A phenylalanine on a loop marks this site on a polyisoprenoid-binding protein from Gammaproteobacteria. Hydrophobic strand residues and several charged side chains complete the surface offered to the binder, a 122-residue nanobody.

Target: MNKRITSLIGAALLSTSALAAPTTYSVDPSHTFAVASWSHFGFSTPTAVFAGAEGTVTYDSDKPADSKIDISVSIDTVDSFVEKLNEEFVSSDWFDAAKYPKATFVSSKVVPHGDNKFSVTGDLTIKGTTKSVTMDATLNGMGEHPMTGKQAIGFDATTVIKRSDFGIDQYVPHVGDEITLRLTTEAQAK

Starting nanobody: QVQLAESGGGLVQAGGSLRLSCAASGRTDGILTMGWFRQAPGKERDFVAGIIVAVGETYYADSVKGRFTITRDNYKNTLYLQMDSLKPEDTAVYYCKGRVRLQGGSKYTSVWGQGTLVTVSS

This is the structural model for those sequences.
């Protein structure tokens, strides 16, 4: 009777479940958005949403600090619920979307804080100007996507920027310079 | 393609209520925002209320805050506008709008319904 085969099979099965590799996820443009809000004369908090997202998230569950984010949104997707304001935003006086069609973020440093929270520092490029920003991110979940069967990951992030830093300073300070960004993404592995 | 169909307009006395509906059909998984707009005779089309679909946040024009409520039925892909405390200045054709992703790309476009007339009498 050959007892060695039973012991070896059991050990091999346990070791395969412990290995996690870095996984690169492609963003889902139907579930990846940037929502911007600002003060208008101190009376109201207008909002606009940007979509048309492209890019990747590389998440390393073994070494989260080695994770990487490279995501863009398309400026011409903007919706502020005011058609004339949407047209103004894409014009040369604001985002100049004909020349700078995308806003992009490329991470340079990821600091895990536990409880699925992270500080993500990276290069934010808007209207051709690049600034280093830090976003507060939360991993909402990961696992098999129920509709596609692919591995999926989801994050939320927030930050505050100054639009004047990117050359979008029309009516500062009466239309607020500080922009609160709330970001959400779903992404799926290949 | 997304198609939008409004209903629920009519004649109502000042102080009354109406509920408008906007049924979305077709490929509704690409809808970024939905909203209600209105156009009074001789005026530009104005924003009334909107929702960012993916995050569920709602927004209102100042002239309707506290009187109108926008909601969405996720099962039916139907947008509603509950209009309370109606005033004669609310008289307009009300339009449903969606901002939708074109299939196979990152481009978005606006889709409009045909409109439904609301008349508020004194």
């Amino acid at each position: 009777m050959n007892k060695r085969i039973t012991s070896l099979i059991g050990a091999a099965l346990l070791s395969t479940s412990a290995l996690a590799a870095p996984t690169t996820y492609s963003v889902d443009p139907s579930h990846t958005f940037a929502v911007a809000s600002w003060s208008h004369f101190g009376f109201s908090t207008p909002t606009a949403v940007f979509a048309g997202a492209e890019g990747t998230v590389t998440y390393d569950s073994d070494k989260p600090a080695d994770s990487k984010i490279d995501i863009s949104v398309s400026i011409d997707t903007v919706d502020s619920f005011v058609e004339k304001l949407n047209e103004e935003f894409v014009s040369s006086d604001w985002f100049d979307a004909a020349k700078y069609p995308k806003a992009t973020f490329v991470s340079s440093k990821v600091v895990p804080h536990g409880d699925n929270k992270f500080s993500v520092t990276g290069d934010l490029t808007i209207k051709g100007t690049t600034k280093s920003v830090t976003m507060d991110a939360t991993l909402n979940g990961m696992g098999e996507h129920p509709m596609t069967g692919k591995q999926a990951i989801g994050f939320d992030a927030t930050t505050v920027i100054k639009r004047s830093d990117f050359g979008i300073d029309q009516y500062v300070p009466h239309v607020g310079d500080e922009i609160t960004l709330r970001l959400t993404t779903e992404a799926q592995a290949k | 393609q997304v198609q939008l169909a409004e209903s629920g307009g009519g004649l109502v006395q000042a102080g009354g209520s109406l509920r408008l509906s906007c049924a979305a059909s077709g490929r509704t998984d690409g809808i970024l925002t939905m909203g209600w707009f209105r156009q009074a005779p001789g005026k530009e089309r104005d924003f009334v209320a909107g929702i960012i679909v993916a995050v569920g946040e709602t927004y209102y024009a100042d002239s309707v805050k506290g009187r109108f409520t926008i909601t969405r039925d996720n099962y039916k892909n139907t947008l509603y506008l509950q209009m309370d405390s109606l005033k004669p200045e609310d008289t307009a054709v009300y339009y449903c709008k969606g901002r939708v992703r074109l299939q196979g790309g990152s481009k978005y476009t606006s889709v409009w319904g045909q409109g439904t007339l609301v008349t508020v009498s004194s």

All structures and outcomes here are computed, with each sequence change judged from a modelled interface rather than measured. Numbering is sequential along each chain and follows no antibody scheme. Replacements are always in the binder, and each variant is compared with the parent, the best design so far.

## Variant 1

Suppose L32I and I51V were present. Would the nanobody become a poorer binder?

Prediction: Yes, a poorer one. In the parent, Leu32 of CDR1 rests against target Phe33, Val49 and Ala51, while Ile51 of CDR2 grazes target Phe81. Isoleucine branches closer to the backbone than leucine and may fit less well, but with no reliable pose, either replacement could be responsible.

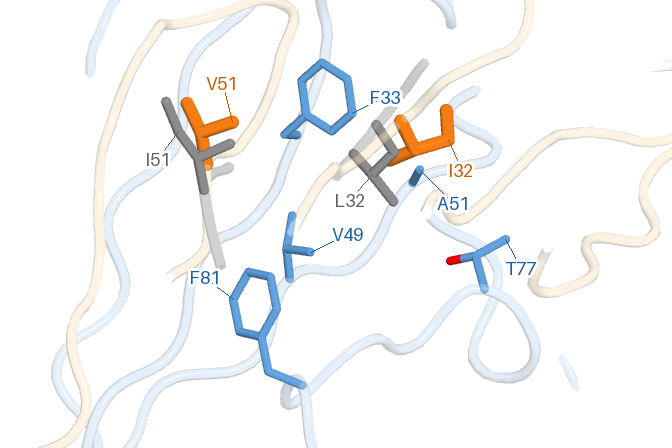
L32I and I51V near target Phe33, Val49, Ala51 and Phe81, with old side chains gray, new ones orange and target residues blue. Here and below, any dashes link polar atoms that lie close in one sampled model; the text follows the consensus of the predictions, so the two can differ.

## Variant 2

Does the D29F, A54L variant gain or lose affinity?

Prediction: It loses a great deal. The parent's Asp29 (CDR1) only brushes target Ser30, and Ala54 (CDR2) sits against target Phe33. Both replacements add bulk that might crowd the interface, though the variant's placement is too uncertain to tell.

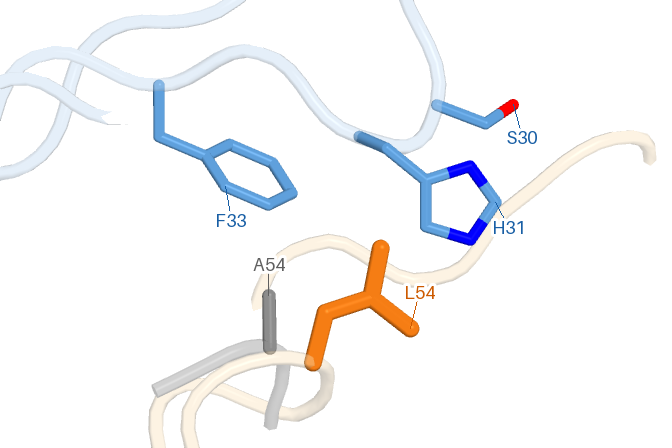
A54L beside target Ser30, His31 and Phe33.

## Variant 3

Does the L32V, K97V, R101A variant hold the target more tightly?

Prediction: Seemingly not; its grip loosens sharply, and no dependable pose emerges. Besides shortening binder Leu32, it removes two CDR3 charges: Lys97, which pairs with target Glu83, and Arg101, which skims target Pro29 and Ser30. Valine cannot form that salt bridge, one plausible cost among several.

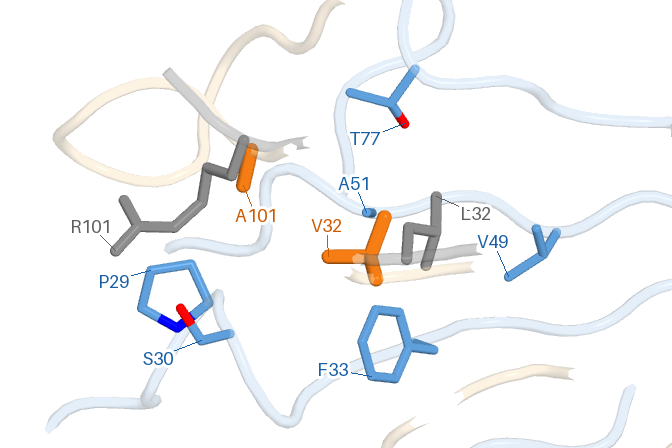
L32V and R101A with target Pro29, Ser30, Phe33, Val49 and Ala51.

## Variant 4

Do R99K and Y108W, both in CDR3, weaken binding?

Prediction: No, they strengthen it greatly. Binder Arg99 hydrogen-bonds to the target backbone at Asp76; Lys99 instead bonds to it at Thr77 and Val78 and lies against Thr77 and Asp79. Binder Trp108 keeps tyrosine's contacts with target Ala51 and Thr77, and its larger ring also reaches Ser30 and Phe33.

Binder Asp29 and Tyr59 gain hydrogen bonds to target Ser30 and Thr47, respectively, while binder Lys107 loses its salt bridge to target Asp76. Broader packing may explain the gain, though neither replacement is tested alone. Both carry forward.

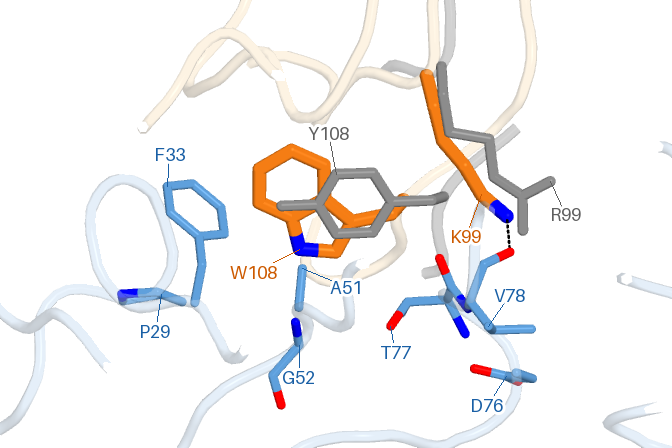
R99K and Y108W among target Phe33, Ala51, Asp76, Thr77 and Val78.

## Variant 5

Suppose CDR1 carried D29L and I31V. Would this make a poorer binder?

Prediction: No, about as good as before. Binder residue 29 bonds to target Ser30 through its backbone, which leucine does equally well, and residue 31 hardly meets target Phe33 in either form. The parent stays.

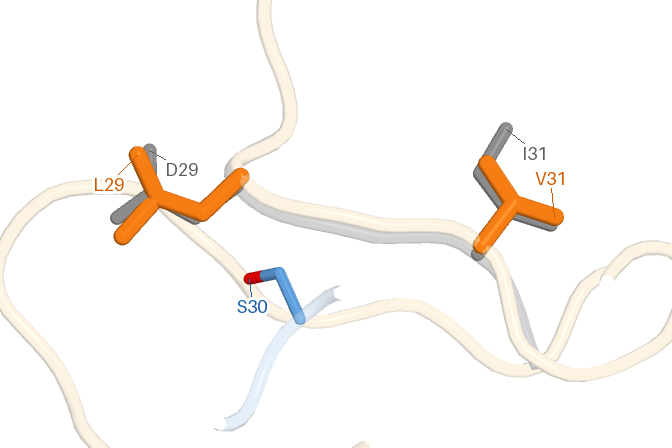
D29L and I31V near target Ser30.

## Variant 6

Is affinity gained or lost with G30S and T33S in CDR1?

Prediction: Much is lost. Binder Ser30 adds a backbone-directed hydrogen bond to target Ser30, which glycine scarcely touched. Binder Ser33 keeps threonine's hydrogen bond to target Asp79 and its contact with Phe81, but no longer packs against Asp79. The binder's Tyr59 bond to target Thr47 and Trp108 contact with target Ser30 also vanish. Threonine's methyl group or glycine's flexibility may matter more than the added bond.

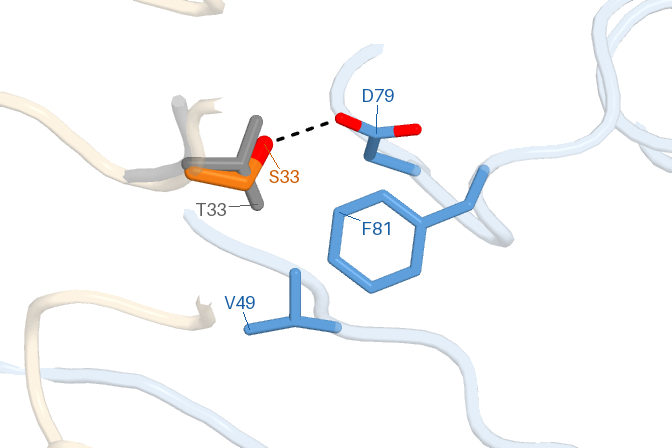
T33S with target Val49, Asp79 and Phe81.

## Variant 7

Does the T33L, G50I, E57S variant grip more tightly?

Prediction: Seemingly not; it holds far more loosely and lacks a trustworthy pose. Leucine cannot supply binder Thr33's hydrogen bond to target Asp79. In CDR2, isoleucine adds bulk where Gly50 grazes target Phe81, and serine cannot reproduce Glu57's salt bridge to target Arg182. Any of these could hurt.

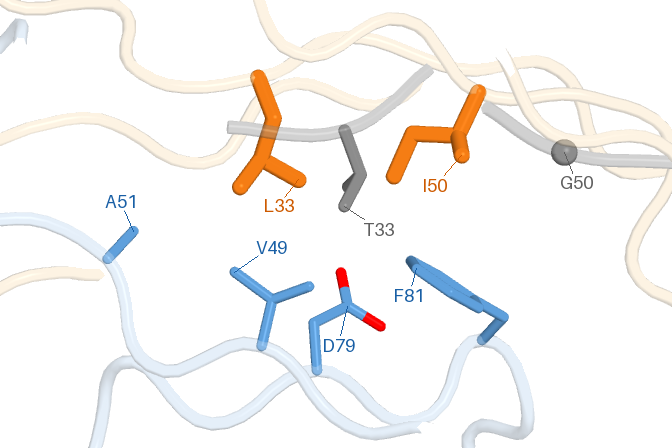
T33L and G50I near target Val49, Ala51, Asp79 and Phe81.

## Variant 8

Do G30H, I52R and K99L weaken binding?

Prediction: Yes, severely. Histidine enlarges binder position 30 beside target Ser30. Arginine brings a charge where CDR2's Ile52 nestles against target Thr47, Val49 and Phe81, and leucine cannot make Lys99's hydrogen bonds to the target backbone. These are possible causes only, since the model cannot place the variant reliably.

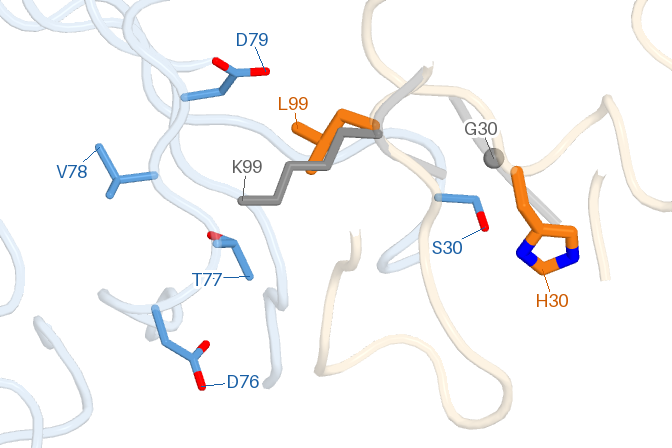
K99L and G30H, laid onto the parent's pose, with target Ser30, Thr77, Val78 and Asp79.

## Variant 9

Suppose R101L and K107E were present in CDR3. Would binding be poorer?

Prediction: Yes, poorer. The parent's Arg101 now lies against target Pro29 and hydrogen-bonds to Ser30, whereas leucine merely brushes them. Binder residue 107 makes no lasting contact with either charge, and binder Tyr59 loses its bond to target Thr47. Losing arginine's reach and polar tip is a plausible explanation.

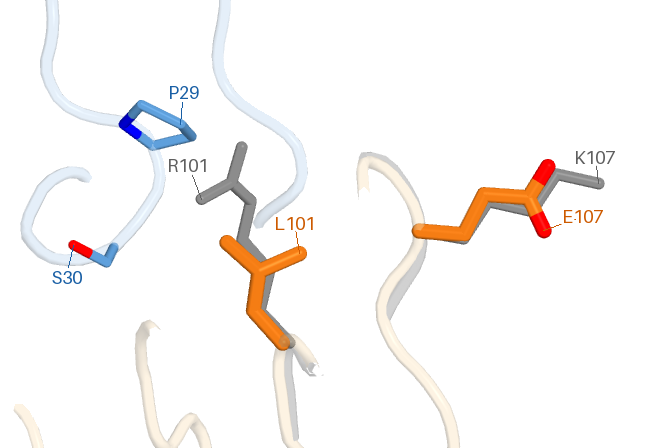
R101L and K107E with target Pro29 and Ser30.

## Variant 10

Does the L32I, K99A variant gain or lose affinity?

Prediction: It loses heavily, with no credible pose. Isoleucine again reshapes the side chain facing target Phe33, Val49 and Ala51. Alanine lacks both the length and the amino group that binder Lys99 brings to the target's Thr77 to Asp79 stretch. Their separate effects are unknown.

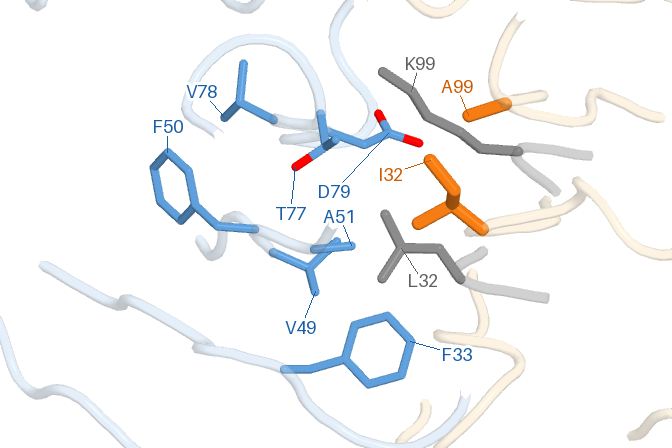
L32I and K99A with target Phe33, Val49, Ala51, Thr77 and Asp79.

## Variant 11

Does the L32A, G105S, S110D variant hold on more tightly?

Prediction: Seemingly yes. Binder Ala32 keeps only target Phe33 among leucine's partners. In CDR3, residue 105 still makes no persistent contact, while the formerly unengaged residue 110 brings a negative charge close to target Asp79, normally unfavorable.

Binder Lys97 switches its salt bridge from target Glu83 to Asp79, and Lys99 gives up its hydrogen bonds to the target backbone. Framework Arg45 now pairs with target Glu83, and framework Trp112 rests against it. This rearrangement may outweigh the local losses, but no single replacement can be credited. All three carry forward.

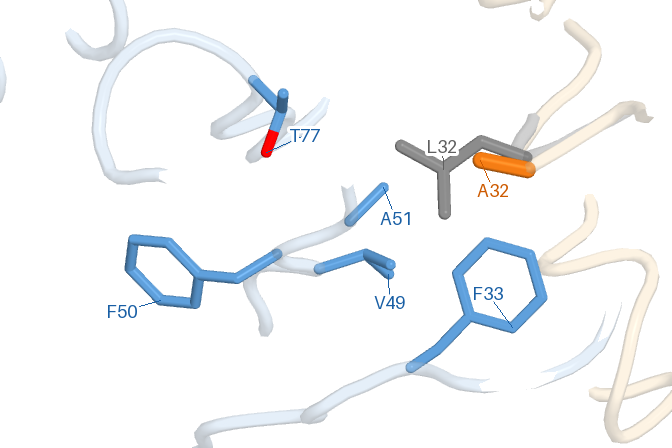
L32A facing target Phe33, Val49 and Ala51.

## Variant 12

Do A32T and T33V weaken binding?

Prediction: Yes, greatly, and the pose becomes uncertain. Threonine puts a branched side chain where binder Ala32 meets target Phe33. Valine mimics binder Thr33's shape against target Val49, Asp79 and Phe81, but lacks the hydroxyl for bonding to Asp79. Either could explain the drop.

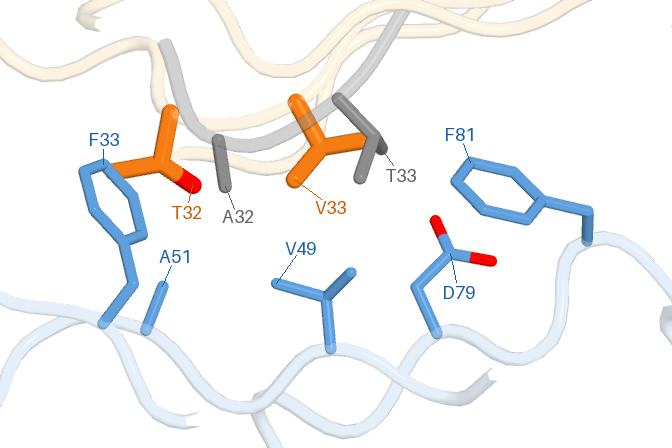
T33V and A32T with target Phe33, Val49, Asp79 and Phe81.

## Variant 13

Suppose CDR1 carried T28I and I31V. Would the nanobody be a poorer binder?

Prediction: No, a better one. Binder residue 28 has no stable target contact before or after, and residue 31 still only grazes target Phe33. Binder Ile52 gains packing against target Thr47, but the replacements' own contacts do not explain the improvement. Both carry forward.

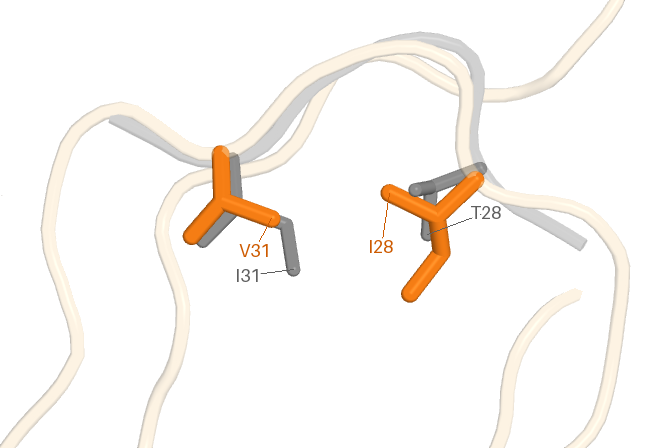
I31V and T28I, with no target residue close enough to be drawn.

## Variant 14

Is affinity gained or lost with E57Y, R101L and W108Q?

Prediction: A great deal is lost. The replacements remove the binder's acid paired with target Arg182, its arginine bonded to target Ser30, and its ring spanning target Ser30, Phe33, Ala51 and Thr77. Without a dependable pose, the cost cannot be divided among them.

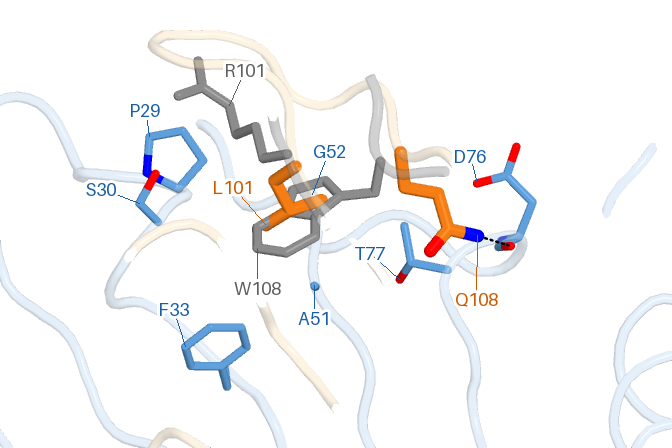
W108Q and R101L with target Pro29, Ser30, Phe33, Ala51 and Thr77.

## Variant 15

Does the G30Q, R101Y variant grip more tightly?

Prediction: Seemingly not; its grip slackens greatly. Binder Gln30 presses against target Ser30 where glycine barely reached, but Tyr101 keeps neither of arginine's contacts with target Pro29 and Ser30. Binder Asp29 also loses its backbone bond to target Ser30. The added packing apparently cannot compensate for the lost bonds.

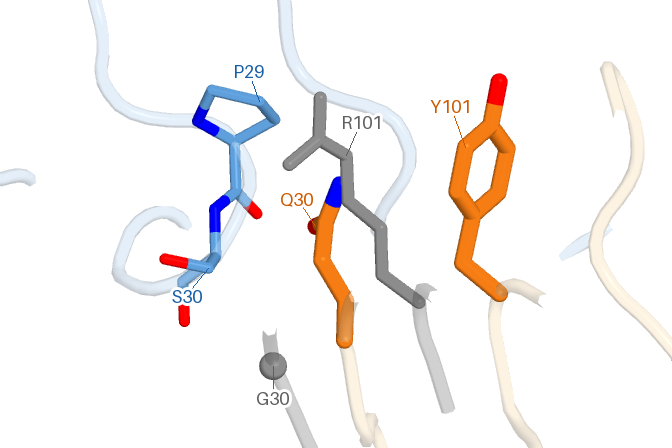
R101Y and G30Q beside target Pro29 and Ser30.

## Variant 16

Do A32G and I51T weaken binding?

Prediction: Yes, by a wide margin. Stripped of alanine's methyl group, binder residue 32 only skims target Phe33, while residue 51 remains marginal to target Phe81. Binder Ile52 loses its contact with target Thr47, Arg101 its bond to target Ser30, and Trp108 its packing on target Phe33. Such scattered losses suggest that one or both replacements unsettle the loops.

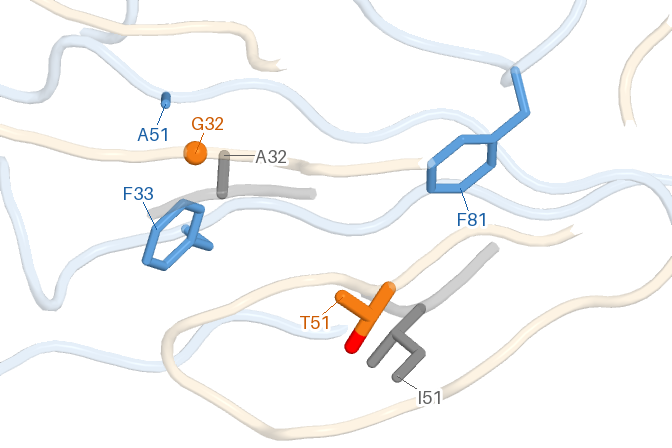
A32G and I51T near target Phe33, Ala51 and Phe81.

## What the target wants

The best design is variant 13, carrying T28I, I31V, L32A, R99K, G105S, Y108W and S110D. It has a confidently modelled interface and is predicted to bind far better than the starting nanobody.

Final nanobody: QVQLAESGGGLVQAGGSLRLSCAASGRIDGVATMGWFRQAPGKERDFVAGIIVAVGETYYADSVKGRFTITRDNYKNTLYLQMDSLKPEDTAVYYCKGKVRLQGSSKWTDVWGQGTLVTVSS

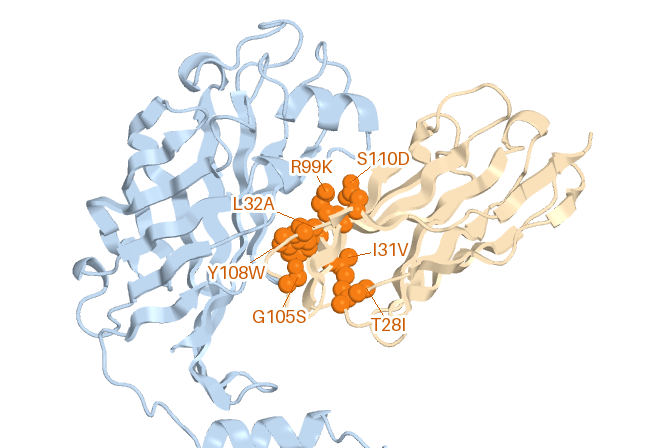
The whole final complex, with the target pale blue, the binder pale orange and side chains that differ from the start as orange spheres.

The predictions favor hydrophobic cover for both target phenylalanines. Binder Thr33, Phe37, Phe47, Ile52 and Tyr59 surround Phe81, while Phe33 is met by small alanines at binder positions 32 and 54 and the broad ring of Trp108.

They also favor matched polar partners. Target Asp79 takes the hydroxyl of binder Thr33 and the charge of Lys97, with Lys99 packed alongside. Target Ser30 bonds to binder Arg101 and the backbone of Asp29. Binder Glu57, Arg45 and Glu44 pair with target Arg182, Glu83 and Lys84, respectively.

In the binder, the predictions argue against replacing Gly30, Thr33, Ile51 or Arg101, using glycine or a beta-branched residue at 32, or removing the charge at 99. Every variant changes several residues at once, so these cautions describe the combinations tried, and their individual effects remain inferences.